# Nanobody substitutions at the surface of a glyoxalase-like protein

The target was a glyoxalase-like domain-containing protein from Actinomycetes. Its site comprised strands bearing aromatic and polar side chains, bordered by loops rich in acidic residues. Every outcome here is a prediction drawn from a modelled structure, and nothing was measured.

Target sequence: MTDRLEAVHRSRLFGIFIDTPVAQAGSAASFWSAALGVPARPVAGEEQFTALDGAVPGLTVDVQAVDDAPRYHVDIETDDVPAEVARLTALGAEPVSRWLDCHTLRAPGGHLLCVVPVHSDQETFERLARTWP

Starting nanobody (VHH): QVKLEESGGGSVQAGGSLRLSCAASGHTPGLIAVGWFRQVPGKEREGVARIFPRFLSRWYADSVRDRFTISQDNAKNTVYLQMNSLKLEDTAIYYCTLRQRLYGGDGEAYDVWGQGTQVTVSS

A model of the two together, with the target as the first chain:
Amino acid sequence: MTDRLEAVHRSRLFGIFIDTPVAQAGSAASFWSAALGVPARPVAGEEQFTALDGAVPGLTVDVQAVDDAPRYHVDIETDDVPAEVARLTALGAEPVSRWLDCHTLRAPGGHLLCVVPVHSDQETFERLARTWP
Amino acid sequence: QVKLEESGGGSVQAGGSLRLSCAASGHTPGLIAVGWFRQVPGKEREGVARIFPRFLSRWYADSVRDRFTISQDNAKNTVYLQMNSLKLEDTAIYYCTLRQRLYGGDGEAYDVWGQGTQVTVSS
């Protein structure tokens, strides 16, 4: 009767991605590297990504070269993907797509976000995640 | 553990079309990219097209851009490669593959592979 009322799970913001049209991606990576005071590191094997290592402690910040318009998007990582999707949907997010354990939602206001399983090491996730409820 | 099953290969004349499918099942702690590499015997595998679900983007090799389209079926965990205007040089074994981590690690960035499906383009 009441066991669905208090599903406890954790989540945190994992990453912020600076999606930039291909023609400007190199200059954007240089700009953000300088603006944030961190090195820009091309990701081997995935040329569209440039990591901004150390830009925000505990948070992944990348520039991504994309084929369309400039945007930002975020990832939320969680130890219970169904529970986090349900929580965010109850707050007004709309489901857009799902591929295995990766869920894409649209927040109020139109921005897309992804909900994914924990990718960080366990210590980092436990230190930075919030517990719900 | 995630598993990949591809299908849809075959023979076609130059200028023709084929559609490859890759069905994913199971669980992965990380999902960076899913898509296609191809290999001509005696040569190294080369990337063809990939979807980056959590990065909201797609990637195409220059040699296939505008001829190939990668897409996904939201309900079935299936990725499709629509190959149009096929050329002789598109003849290869096409492998569905998945990348679980973007950073770090030695060895293969793509560590989950399907069995491969042959695409043969004839004149």

Numbering is sequential along each chain rather than by an antibody scheme, and residues belong to the binder unless assigned to the target. Initially, Ala24, Leu31, Val34, Pro53, Gln72 and Val79 gathered around target Trp99, while Arg50 and Arg99 formed salt bridges with target Glu46. Each variant was made from and compared with the running best, beginning with this design.

## CDR2 and CDR3 across the strands

L56Q+R99H was expected to reduce affinity and was not kept. In CDR2, Leu56 had rested against target His73, Leu112 and Cys114, while Arg99 in CDR3 had paired with target Glu46. The variant could not be placed reliably, so its contacts are unknown. Glutamine may suit that partly nonpolar patch poorly, and a mostly neutral histidine is an unlikely replacement in a salt bridge.

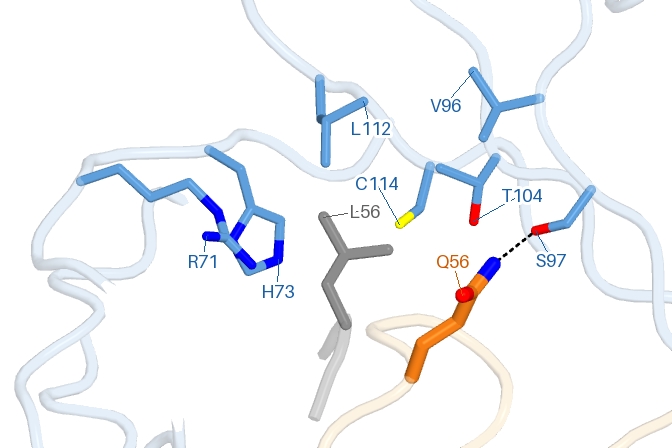
L56Q is shown near target His73, Leu112 and Cys114, with the old side chain gray, the new one orange and target residues blue. In every panel, a dashed line is a polar contact in that particular model; the text follows the consensus of the predictions, so the two can differ.

F55L+Y103S scored below the starting design, which remained the running best. Phe55 in CDR2 had contacted target Phe17 and Phe49. Tyr103 in CDR3 had lain against target Val43, Ala51 and Thr60 and hydrogen-bonded to target Asp62. No dependable binding geometry emerged, possibly because the smaller side chains covered less surface than the two rings.

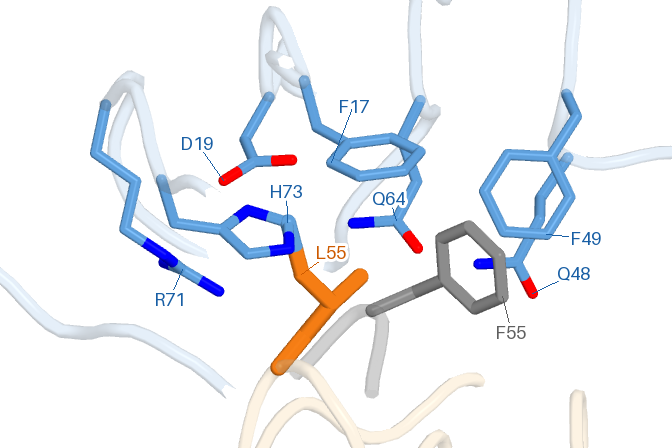
F55L is shown with target Phe17, Phe49 and Gln64.

With P53V+S57Y, both in CDR2, the modelled interaction got stronger, and the variant became the running best. Val53 retained proline's contact with target Trp99. Ser57 had hydrogen-bonded to target Gln64, whereas Tyr57 lay against target Val22, Glu47, Gln48 and Ala65. The binder also shifted, bringing Thr28 to target Leu100 and Asp101 and breaking the salt bridge from Arg50 to target Glu46. The ring's broader packing may have helped, but its effect cannot be separated from Val53 or the shift.

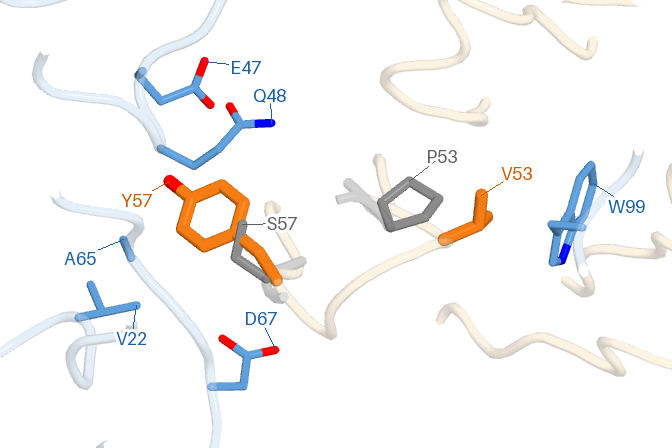
P53V+S57Y is shown with target Val22, Glu47, Gln48, Ala65 and Trp99, with the old binder laid onto the new pose.

## CDR1 and the loops bordering the site

The predicted effect of G26L+L56T was negative, and the pair was dropped. Leu26 in CDR1, like glycine, only grazed target Leu100. Position 56 now made a main-chain hydrogen bond with target Asp67, which threonine preserved. Nearby, His27 lost its hold on target Asp101 and Ala24 left target Trp99, suggesting that CDR1 had been disturbed.

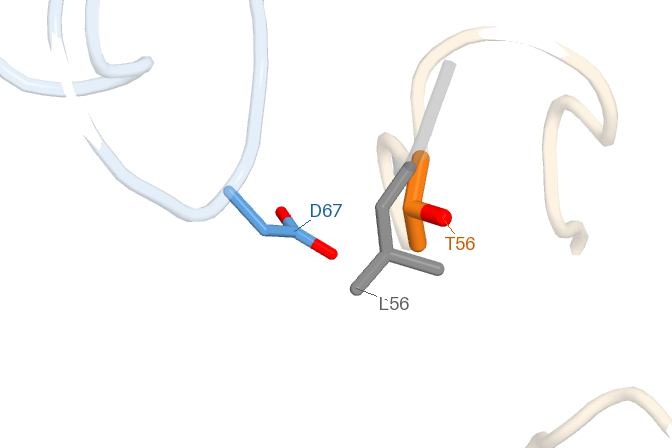
L56T is shown beside target Asp67.

G26R+L98I scored far below the running best and was discarded. Gly26 had made only marginal contact with target Leu100, as had Leu98 in CDR3 with target Trp99 and Leu100. The variant gave no reliable complex, and such slight contacts do not explain the decline. Either residue may have mattered for loop shape.

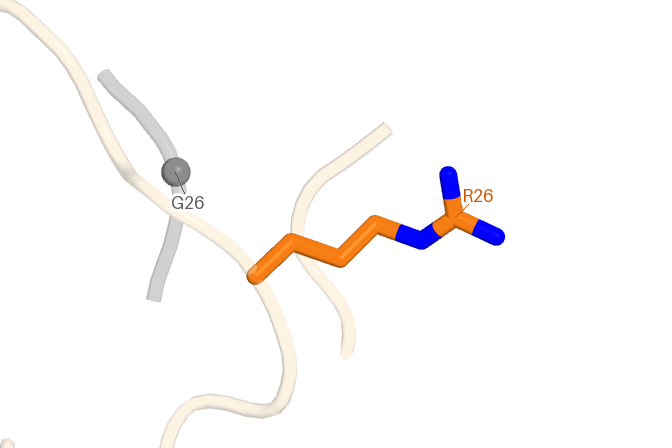
G26R is shown with no target residue close enough to be drawn.

## CDR3 between target Glu46 and His119

P29K+Y103N left predicted affinity about unchanged and was not adopted. Position 29 in CDR1 stayed at the fringe of target Pro117. Tyr103, in the shifted pose, only brushed target His119 and Ser120, and asparagine likewise brushed His119. Framework Val79 lost contact with target Trp99. Both substituted positions were peripheral in this design, which may explain the tolerance.

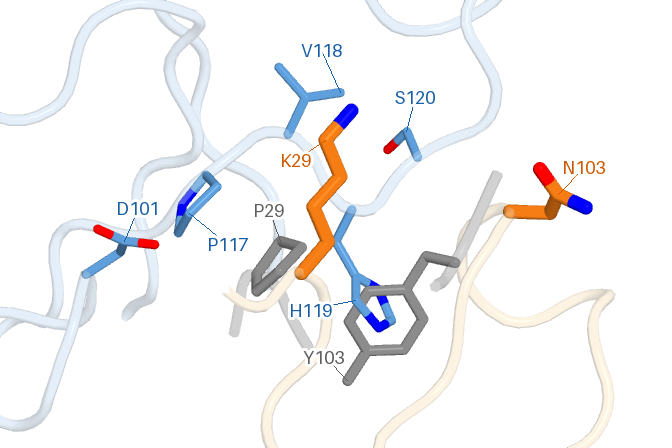
P29K+Y103N is shown with target Pro117, His119 and Ser120.

R99Q+Y103W made the modelled interaction much weaker, and the running best stood. Arg99 had hydrogen-bonded to the backbone of target Gly45, while Tyr103 had made little contact. No trustworthy pose was obtained. Losing arginine's reach and charge beside an acidic loop is a plausible cause, although the bulky tryptophan could have contributed.

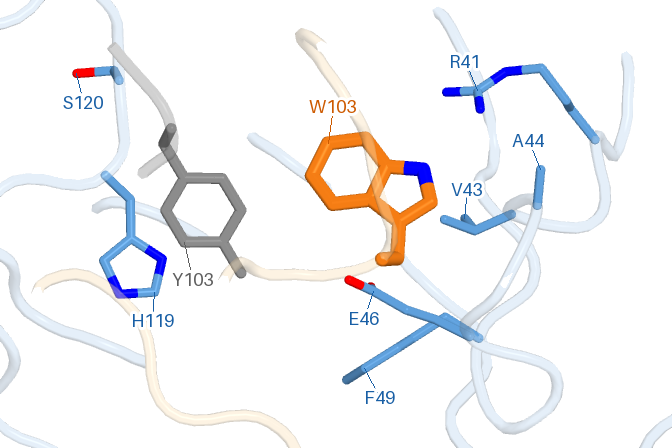
Y103W is shown with target Val43, Glu46 and His119, with the variant laid onto the earlier design's pose.

V53P+R101S+Y103W was expected to reduce affinity and was set aside. The restored proline still met target Trp99, and Trp103 gained a backbone hydrogen bond to target His119. However, Ser101 lacked the salt bridge that Arg101 had made with target Glu46, and Asn74 lost a hydrogen bond to target Trp99. Those losses may have outweighed the new bond.

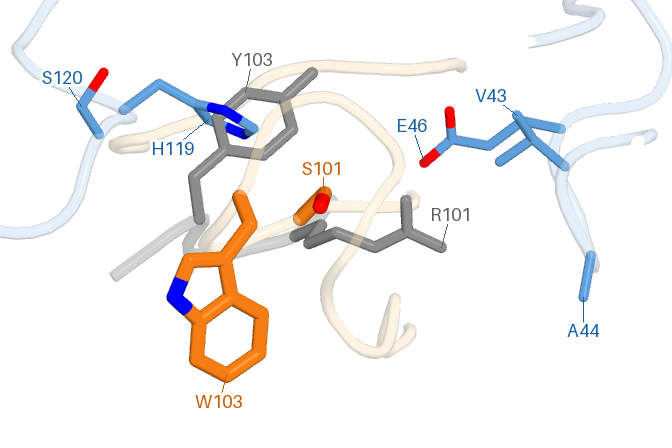
R101S and Y103W are shown with target Glu46, His119 and Ser120.

P29S+G104V+A109V was expected to enhance affinity, and all three substitutions were carried forward. Ser29 remained peripheral. In CDR3, Val104 packed against target Asp121 and Val109 against target Gly45 and Glu46, which the smaller residues had scarcely reached. Ile32 gained contact with target Phe49, and Arg99 replaced Arg101 as a salt-bridge partner of target Glu46. The valines plausibly filled gaps at the rim, though neither was tested alone.

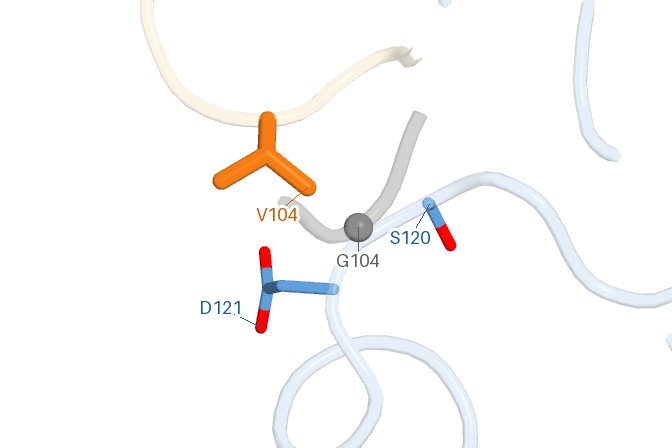
G104V is shown with target Ser120 and Asp121, with the old binder laid onto the new pose.

## CDR1 and CDR2 near target His119 and Gln64

For G30R+V53I the predicted effect was negative, so neither was retained. Arg30 in CDR1 lay against target His119, which glycine had hardly reached, and Ile53 kept the contact with target Trp99. Val104 gained packing, and Arg101 was no longer close to the like-charged target Arg41. These apparent benefits may have been outweighed as Ile32 left target Phe49 and Arg99 lost its salt bridge with target Glu46.

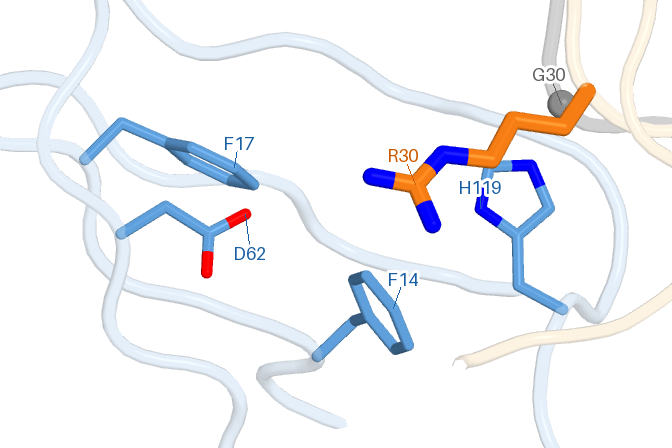
G30R is shown with target Phe14, Phe17, Asp62 and His119.

F52D scored above the running best and replaced it. Phe52 in CDR2 had rested on target Glu46 and Gln48, whereas aspartate hydrogen-bonded to target Gln64. As the only substitution, it accounts for the predicted gain. A small hydrogen-bond acceptor probably suited this glutamine-lined spot better than a nonpolar ring, despite the acidic residues nearby.

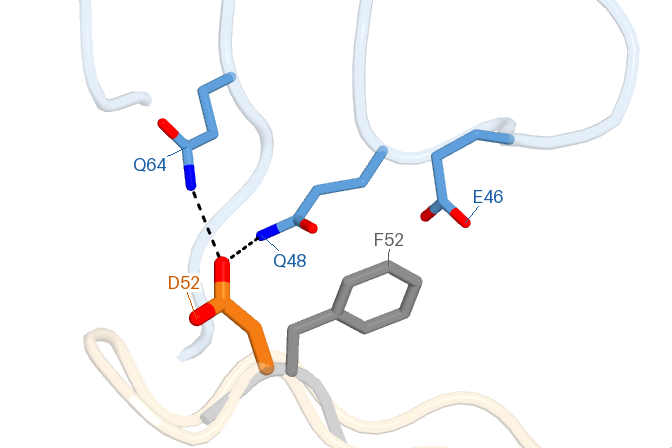
F52D is shown with target Glu46, Gln48 and Gln64.

## CDR1 and CDR3 at the rim

T28V+G107D strengthened the modelled interaction and became the running best. Val28 in CDR1 kept the backbone hydrogen bond to target Asp101, which needs no side-chain hydroxyl. Gly107 in CDR3 had lacked a stable partner, but Asp107 formed a salt bridge with target Arg41. Ser29 lost a hydrogen bond to the backbone of target Val118. The new charge pair is a plausible explanation, although it was not isolated.

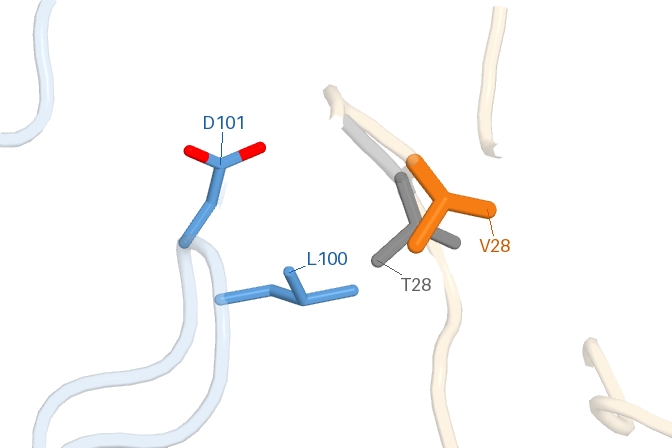
T28V is shown with target Leu100 and Asp101.

The predicted effect of L102D was roughly neutral, and leucine was retained. Leu102 in CDR3 had leaned on target His119, whereas aspartate found no lasting contact. Tyr103 also lost its main-chain bond with target His119 and its contact with Ser120 of the target, while Val28 gained packing against target Leu100. The contacts do not readily explain why these losses cost so little.

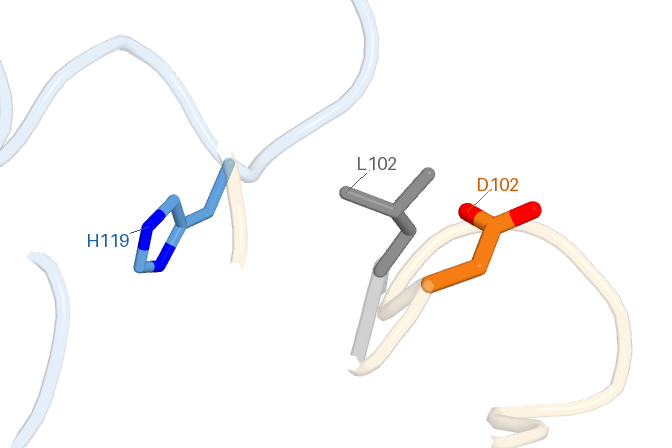
L102D is shown beside target His119.

G30L+V104L was expected to reduce affinity sharply and was rejected. Leu30 reached target Val116 and His119, but Leu104 gave up valine's packing against target Ser120 and Asp121. Despite some new packing elsewhere, Arg50 and Arg99 both lost salt bridges with target Glu46, and Trp59 lost a hydrogen bond to target Glu47. Extra bulk near target His119 may have displaced the binder from the acidic loop.

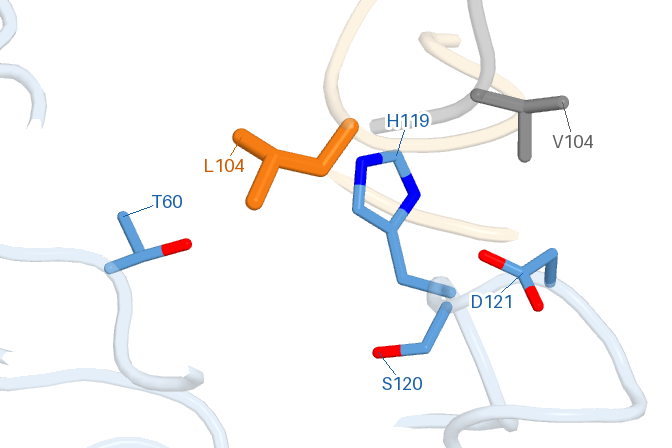
V104L is shown with target Thr60, His119, Ser120 and Asp121.

G26Y+Y103L scored far below the running best and was not kept. Tyr26 only skimmed target Leu100. By this stage, Tyr103 had settled against target Phe14, Thr60, His119 and Ser120, with a main-chain bond to that histidine. Leu103 retained only target Phe14, although Phe55 gained contact with target Leu112. Loss of the ring, loss of glycine's flexibility, or both could have been responsible.

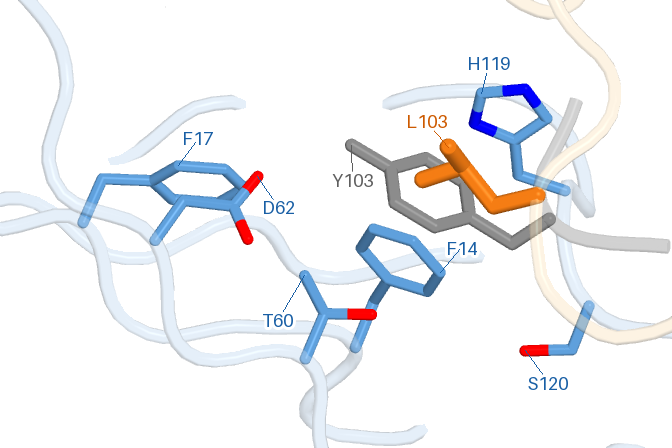
Y103L is shown with target Phe14, Thr60, His119 and Ser120.

## The whole interface

The overall best design carried T28V+P29S+F52D+P53V+S57Y+G104V+G107D+A109V. Its predicted interaction was far stronger than that of the starting nanobody, and its interface was modelled with confidence.

Final sequence: QVKLEESGGGSVQAGGSLRLSCAASGHVSGLIAVGWFRQVPGKEREGVARIDVRFLYRWYADSVRDRFTISQDNAKNTVYLQMNSLKLEDTAIYYCTLRQRLYVGDDEVYDVWGQGTQVTVSS

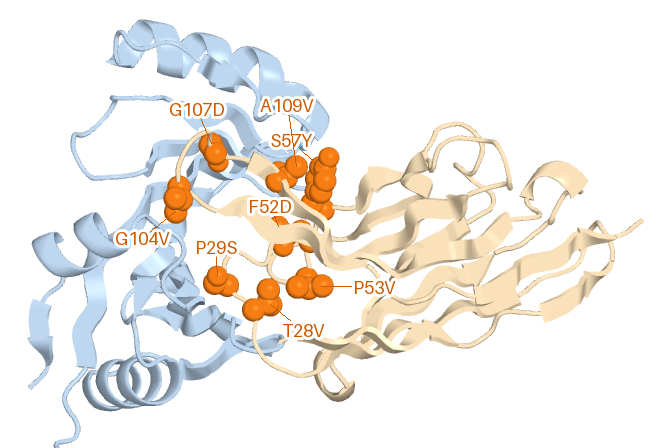
The final complex is shown with the target pale blue, the binder pale orange and side chains that differ from the start as orange spheres.

The predictions favor a binder that surrounds target Trp99 with aliphatic side chains at positions 24, 31, 34 and 53, supported by framework Asn74 and Asn77. They also favor locally matched charges: Arg50 and Arg99 at target Glu46, Arg54 at target Asp75, Arg58 at target Asp67, Arg101 at target Asp62, and Asp107 at target Arg41. The clearest single preference is for aspartate over phenylalanine at position 52, facing target Gln48 and Gln64. Combined substitutions suggest an aromatic ring at 57 and compact nonpolar residues at 104 and 109. Tyr103 was replaceable while peripheral but may matter once it packs closely.

The predictions disfavor large residues in place of Gly26 or Gly30, and the removal of Arg99 or Arg101, although each such change was tested only alongside others. Added packing appears best avoided where it costs the salt bridges to target Glu46.